The target was a ferrous iron transporter FeoA-like domain-containing protein.

Target sequence: MTPLQNLRPGHLGTLVDVQGPRTFRRRLLELGLVPGTVVRLLRHSVVHDLVEIEARGSRLSLRTSEAEQLTVSAPDS

Starting minibinder: PPSFRYDIVRRILAGANPKGYALFADWFLREALEEAGSKEEAARFIRRMKRFAEAMGDERVVRFYEDVLEMLASEDFQ

Nothing was measured in a binding experiment; all structures and effects described here were computed predictions.

The first variant swapped E to W at position 34, in the binder's second helix, where the glutamate had formed a salt bridge with target R25. The swap was predicted to be deleterious, and the starting design stayed as the baseline. W34 found no steady partner, and binder E35 lost its bridge to target R26. An acid probably suited this arginine-rich patch better than a bulky ring.

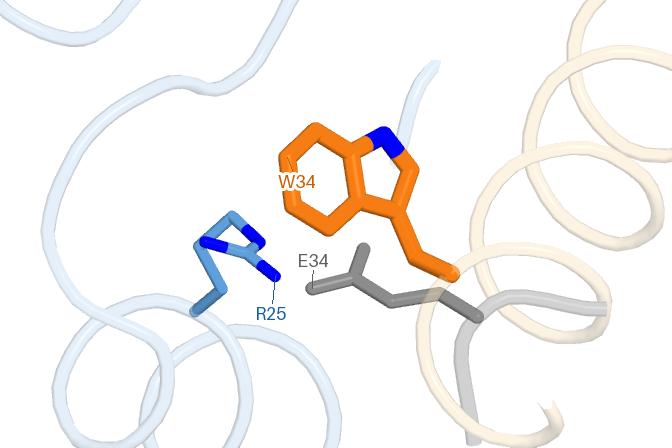
E to W at position 34 beside target R25, with the old side chain in gray, the new in orange and target residues in blue. Only one of the repeated predictions is pictured each time, with dashes for its possible hydrogen bonds; the text goes by what most predictions agree on, which may be fewer bonds.

A to F at position 16, in a loop, was paired with G to A at position 20, in helix 2. The alanine had made no steady contact, and the glycine had only grazed target P35 and G36. This variant was a better predicted binder and became the baseline. F16 lay against target G36 and T37, and A20 against G36. Covering that target loop likely helped, though neither swap was tested alone.

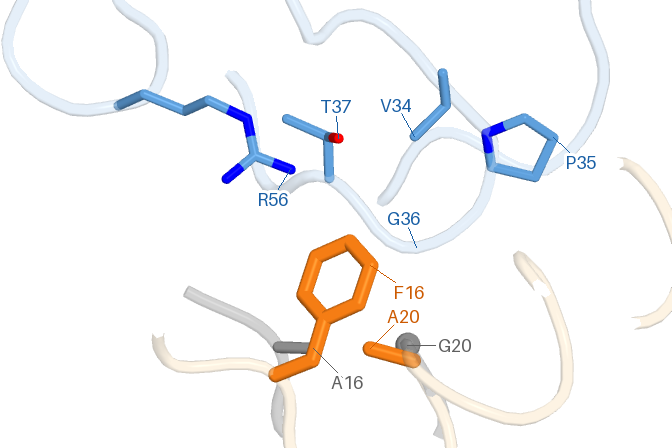
A to F at position 16 and G to A at position 20, with target V34, P35, G36, T37 and R56.

W to F at position 27 changed a helix 2 residue that had rested on target L29, V34 and P35. The result was a much poorer predicted binder. F27 kept V34 and P35 but no longer reached L29, suggesting that the smaller ring could not span this hydrophobic patch.

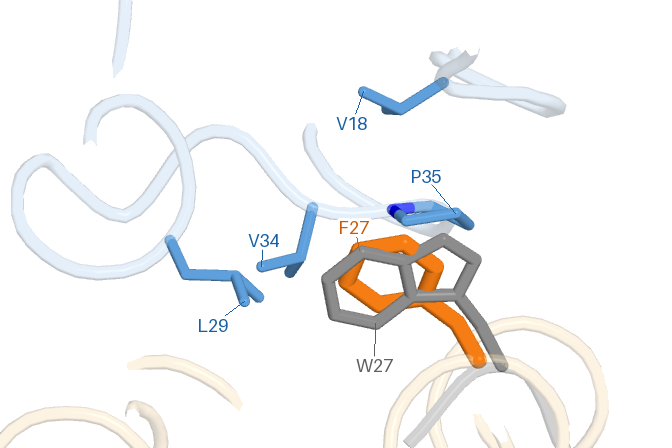
W to F at position 27, with target V18, L29, V34 and P35.

In helix 1, I to L at position 8 replaced a side chain lying against target L29 and E30. The swap was predicted to be neutral and was not kept. Leucine made the same contacts, as might be expected from its similar size and hydrophobicity.

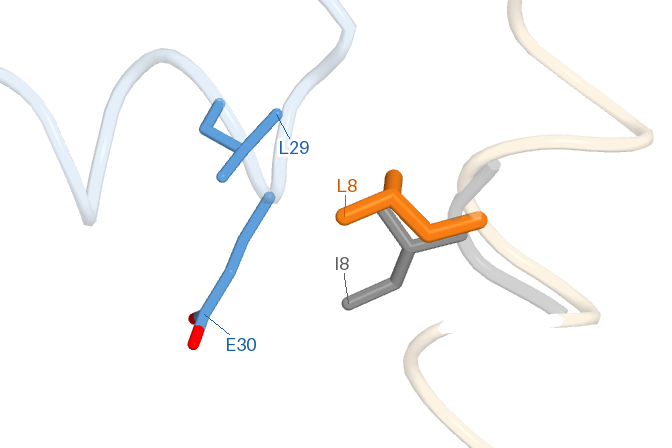
I to L at position 8, with target L29 and E30.

W to V at position 27 removed the indole from target L29, V34 and P35. This was predicted to be strongly deleterious. The binder could no longer be placed reliably on the target, perhaps because valine left too much of the patch uncovered.

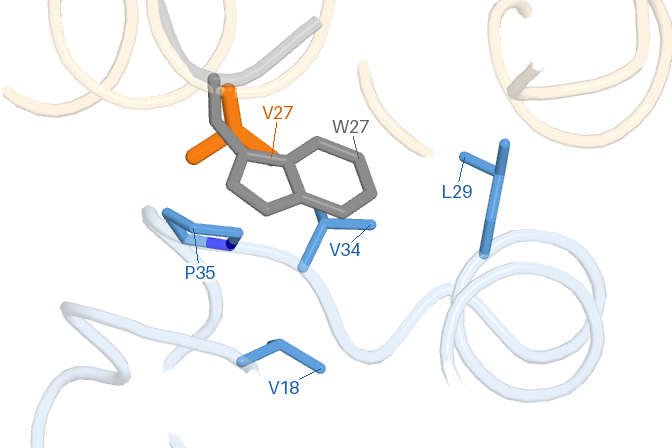
W to V at position 27, laid onto the earlier design's pose, with target V18, L29, V34 and P35.

The next variant combined F to L at position 4, in helix 1, with E to M at position 34. The phenylalanine had touched target L29, and the glutamate had paired with target R25. It was a poorer predicted binder. Each new side chain only brushed the old partner, so reduced packing, the missing charge or both could have been responsible.

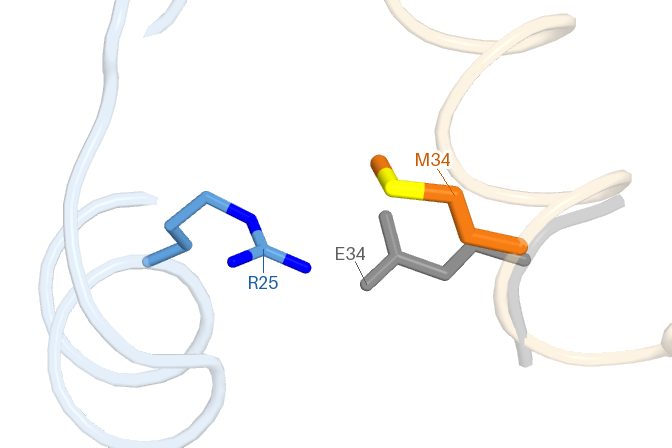
E to M at position 34, with target R25.

E to L at position 31, in helix 2, replaced a glutamate that had leaned on target R25 and formed a salt bridge with it. Predicted to be beneficial, the swap entered the baseline. L31 packed against target R22 and R25, while binder W27 gained target V18 and R25, and binder F24 gained target L29. Leucine probably suited the arginines' aliphatic stems and let its neighbours settle, outweighing the loss of the bridge and of some contacts elsewhere.

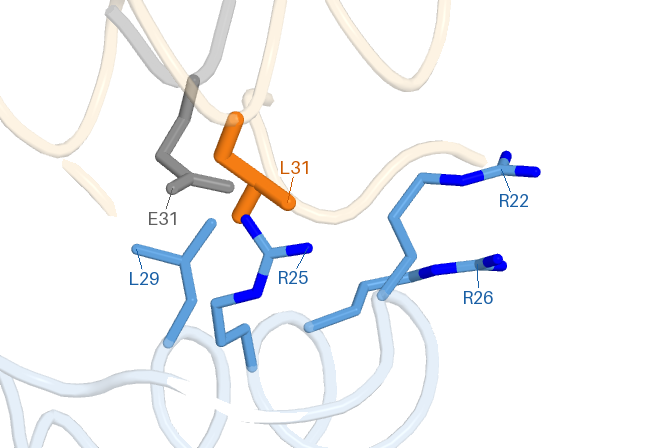
E to L at position 31, with target R22, R25, R26 and L29.

S to T at position 38 altered a loop residue with no steady target contact. The predicted effect was neutral, and the baseline stood. Threonine likewise stayed clear of the target, which probably explained the indifference.

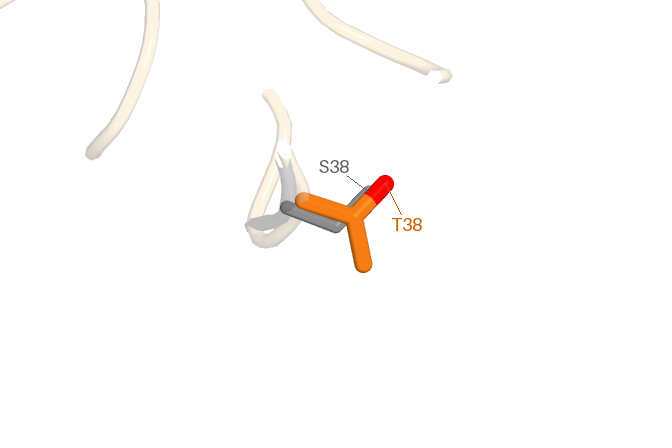
S to T at position 38, with no target residue near enough to draw.

R to E at position 11, in helix 1, came with L to W at position 31. The arginine had skimmed target R56, and the leucine had sat against target R22 and R25. Together they gave a far poorer predicted binder. E11 formed a salt bridge with target R56, and W31 contacted target R25, R26 and L29, but positions 31 and 34 both lost their packing on target R22. The indole may have been too bulky, although its effect was not isolated.

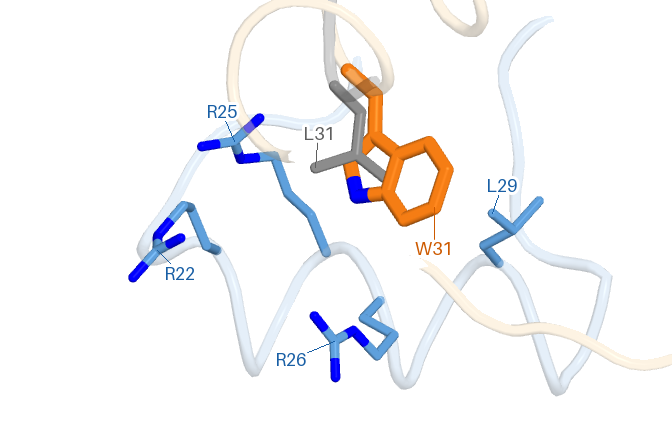
L to W at position 31, with target R22, R25, R26 and L29.

I to E at position 12, in helix 1, was combined with A to V at position 20. The isoleucine had covered target G32 and V34, and the alanine target G36. The pair was predicted to be strongly deleterious, and no dependable binding arrangement emerged. A charge on a nonpolar surface and crowding at G36 were both plausible causes.

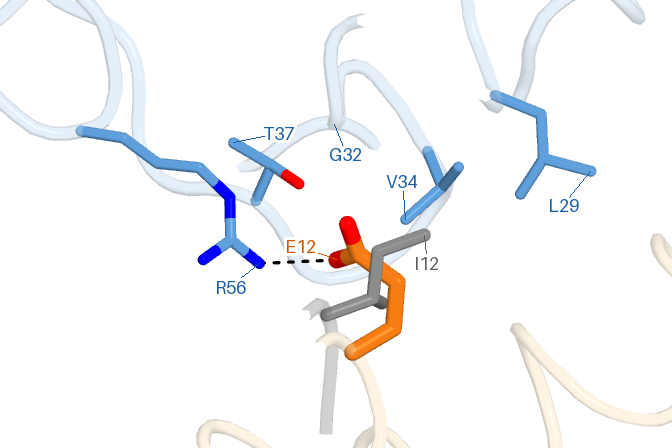
I to E at position 12, with target L29, G32, V34, T37 and R56.

W to Y at position 27 replaced an indole that by now touched target V18, R25, L29, V34 and P35 and hydrogen-bonded to the V18 backbone. The variant was a poorer predicted binder. Tyrosine kept most of the packing but lost the hydrogen bond and, like phenylalanine, L29. Tryptophan's reach again appeared to matter.

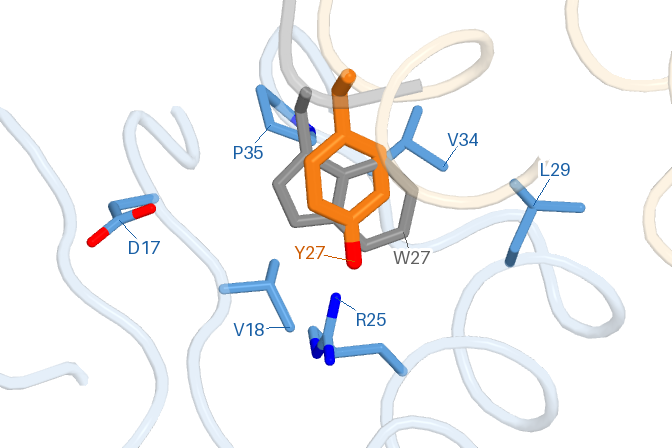
W to Y at position 27, with target D17, V18, R25, L29, V34 and P35.

R to M at position 5, in helix 1, and A to T at position 32, in helix 2, changed residues without steady target contacts. The combination was predicted to be beneficial and was carried forward. M5 only grazed target R26 and L29, and T32 had no steady partner, so the contacts did not explain the gain.

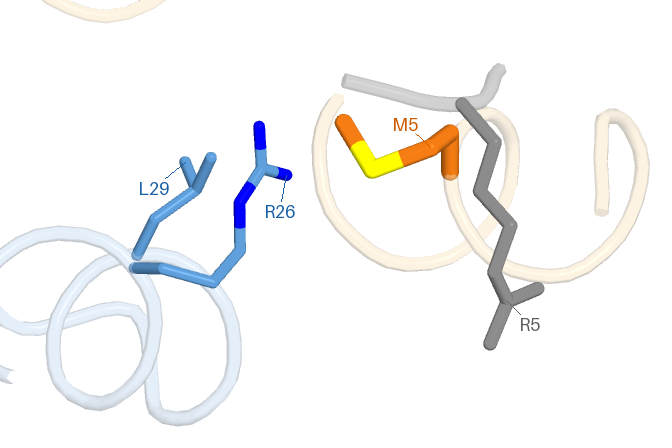
R to M at position 5, with target R26 and L29.

I to F at position 8 put a ring where isoleucine had met target L29 and E30. A poorer predicted binder resulted. F8 kept those contacts and added target G32, but binder F24 lost target L29. Unlike leucine, the larger ring may have disturbed the neighbouring packing.

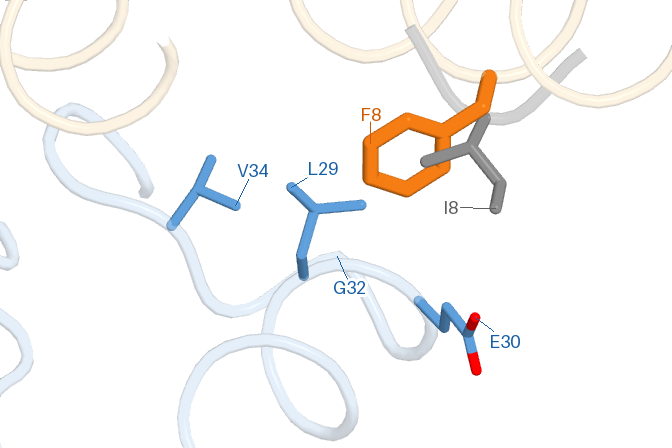
I to F at position 8, with target L29, E30, G32 and V34.

F to Y at position 28, in helix 2, added a hydroxyl to a ring resting on target L29. This was predicted to be neutral and was not adopted. Y28 still met L29, and binder M5 now packed there too; the hydroxyl seemed merely tolerated.

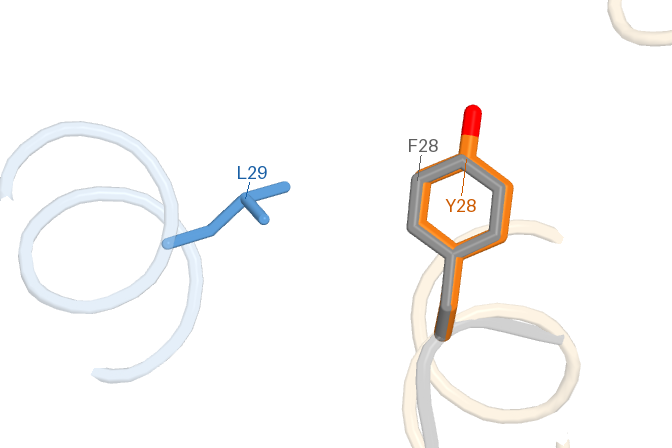
F to Y at position 28, with target L29.

F to Y at position 16 accompanied F to K at position 24, in helix 2. F16 had touched target G36, and F24 target L29 and V34. The predicted effect was strongly deleterious. Y16 had no steady contact, while K24 met target V34 and G36 but not L29. Lysine was probably a poor match for the hydrophobic patch, though either swap could have contributed.

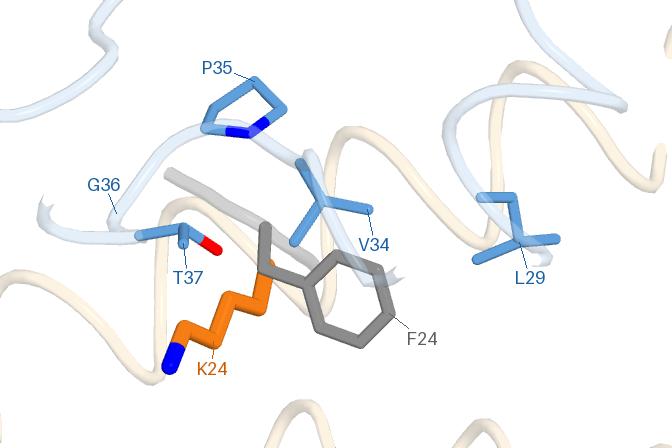
F to K at position 24, with target L29, V34, P35, G36 and T37.

Within helix 2, A to V at position 20 was joined by L to A at position 23. The old residues had contacted target G36 and target V16 and P35, respectively. This variant was a much poorer predicted binder. V20 stayed on G36, but A23 scarcely reached its partners. Helix 1 contacts also rearranged, with binder I8 leaving target L29 and E30. Added bulk at one site and less at the next may have tilted the binder.

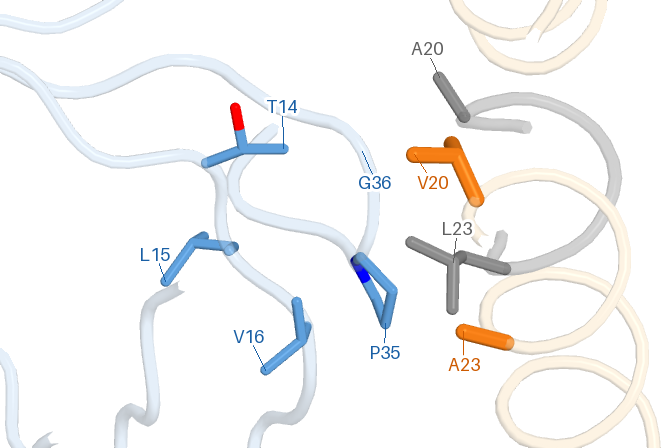
L to A at position 23 and A to V at position 20, with target T14, L15, V16, P35 and G36.

L to E at position 31 was made alongside F to A at position 45, in helix 3. The leucine had lain against target R22 and R25; the phenylalanine had no steady target contact. The pair was predicted to be deleterious. E31 regained its bridge to R25, but binder W27 lost target V18 and binder F24 lost target L29. This largely reversed the contacts gained with leucine, although A45 might also have affected the fold.

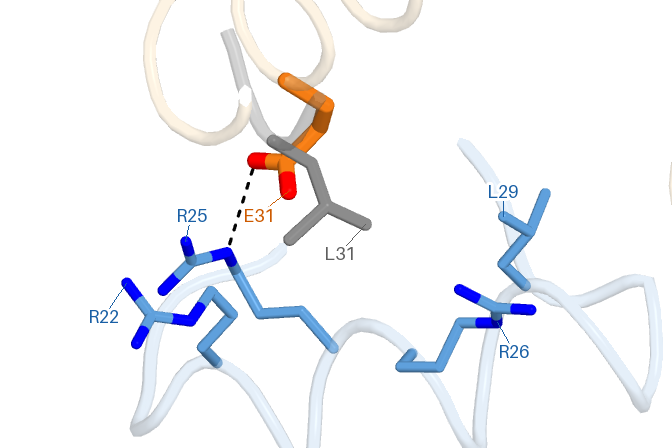
L to E at position 31, with target R22, R25, R26 and L29.

L to Q at position 31 changed the same contact with target R22 and R25, this time alone. It gave a poorer predicted binder. Q31 hydrogen-bonded to R25 but left R22, while binder F28 lost target L29 and binder E35 lost its bridge to target R26. Nonpolar packing seemed worth more here than a polar bond.

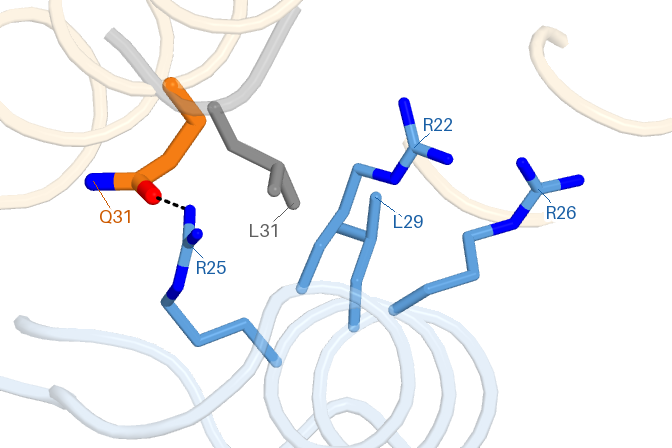
L to Q at position 31, with target R22, R25, R26 and L29.

I to R at position 8 was paired with F to I at position 24. The isoleucine had touched target L29 and E30, and the phenylalanine target L29 and V34. The swaps were predicted to be strongly deleterious. No trustworthy complex was obtained, possibly because both disturbed the nonpolar cover over L29.

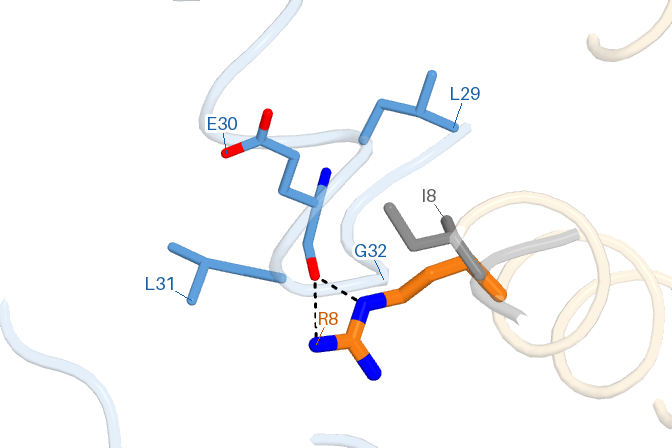
I to R at position 8, with target L29, E30, L31 and G32.

The best design overall carried R to M at position 5, A to F at position 16, G to A at position 20, E to L at position 31 and A to T at position 32. It was a far better predicted binder than the start, with a confidently modelled interface.

Final sequence: PPSFMYDIVRRILAGFNPKAYALFADWFLRLTLEEAGSKEEAARFIRRMKRFAEAMGDERVVRFYEDVLEMLASEDFQ

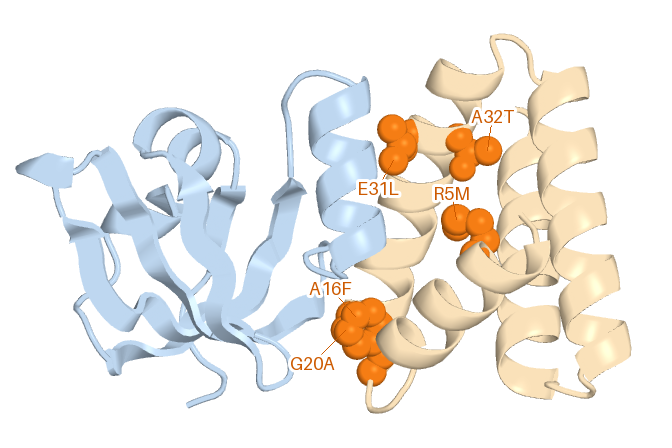
The final complex, with the target in pale blue, the binder in pale orange and side chains that differ from the start as orange spheres.

The predictions favored hydrophobic cover over target L29, V34 and P35, centred on binder W27, which also bonded to the target V18 backbone and outperformed every replacement tried. Around it, they favored I or L at position 8 and F or Y at position 28. Binder I12, L23 and F24 completed this surface, and F16 and a small A20 covered target G36, though the evidence for these came only from paired swaps. At target R22, R25 and R26, the preferred arrangement was leucine at position 31 for packing, with glutamates at positions 34 and 35 for salt bridges.

The predictions disfavored smaller residues at position 27, phenylalanine at position 8, polar residues at position 31 and loss of the acid at position 34. Paired swaps that included a charge at position 8, 12 or 24, valine at position 20 or tryptophan at position 31 gave much poorer predicted binders. New salt bridges or hydrogen bonds did not rescue variants that gave up packing.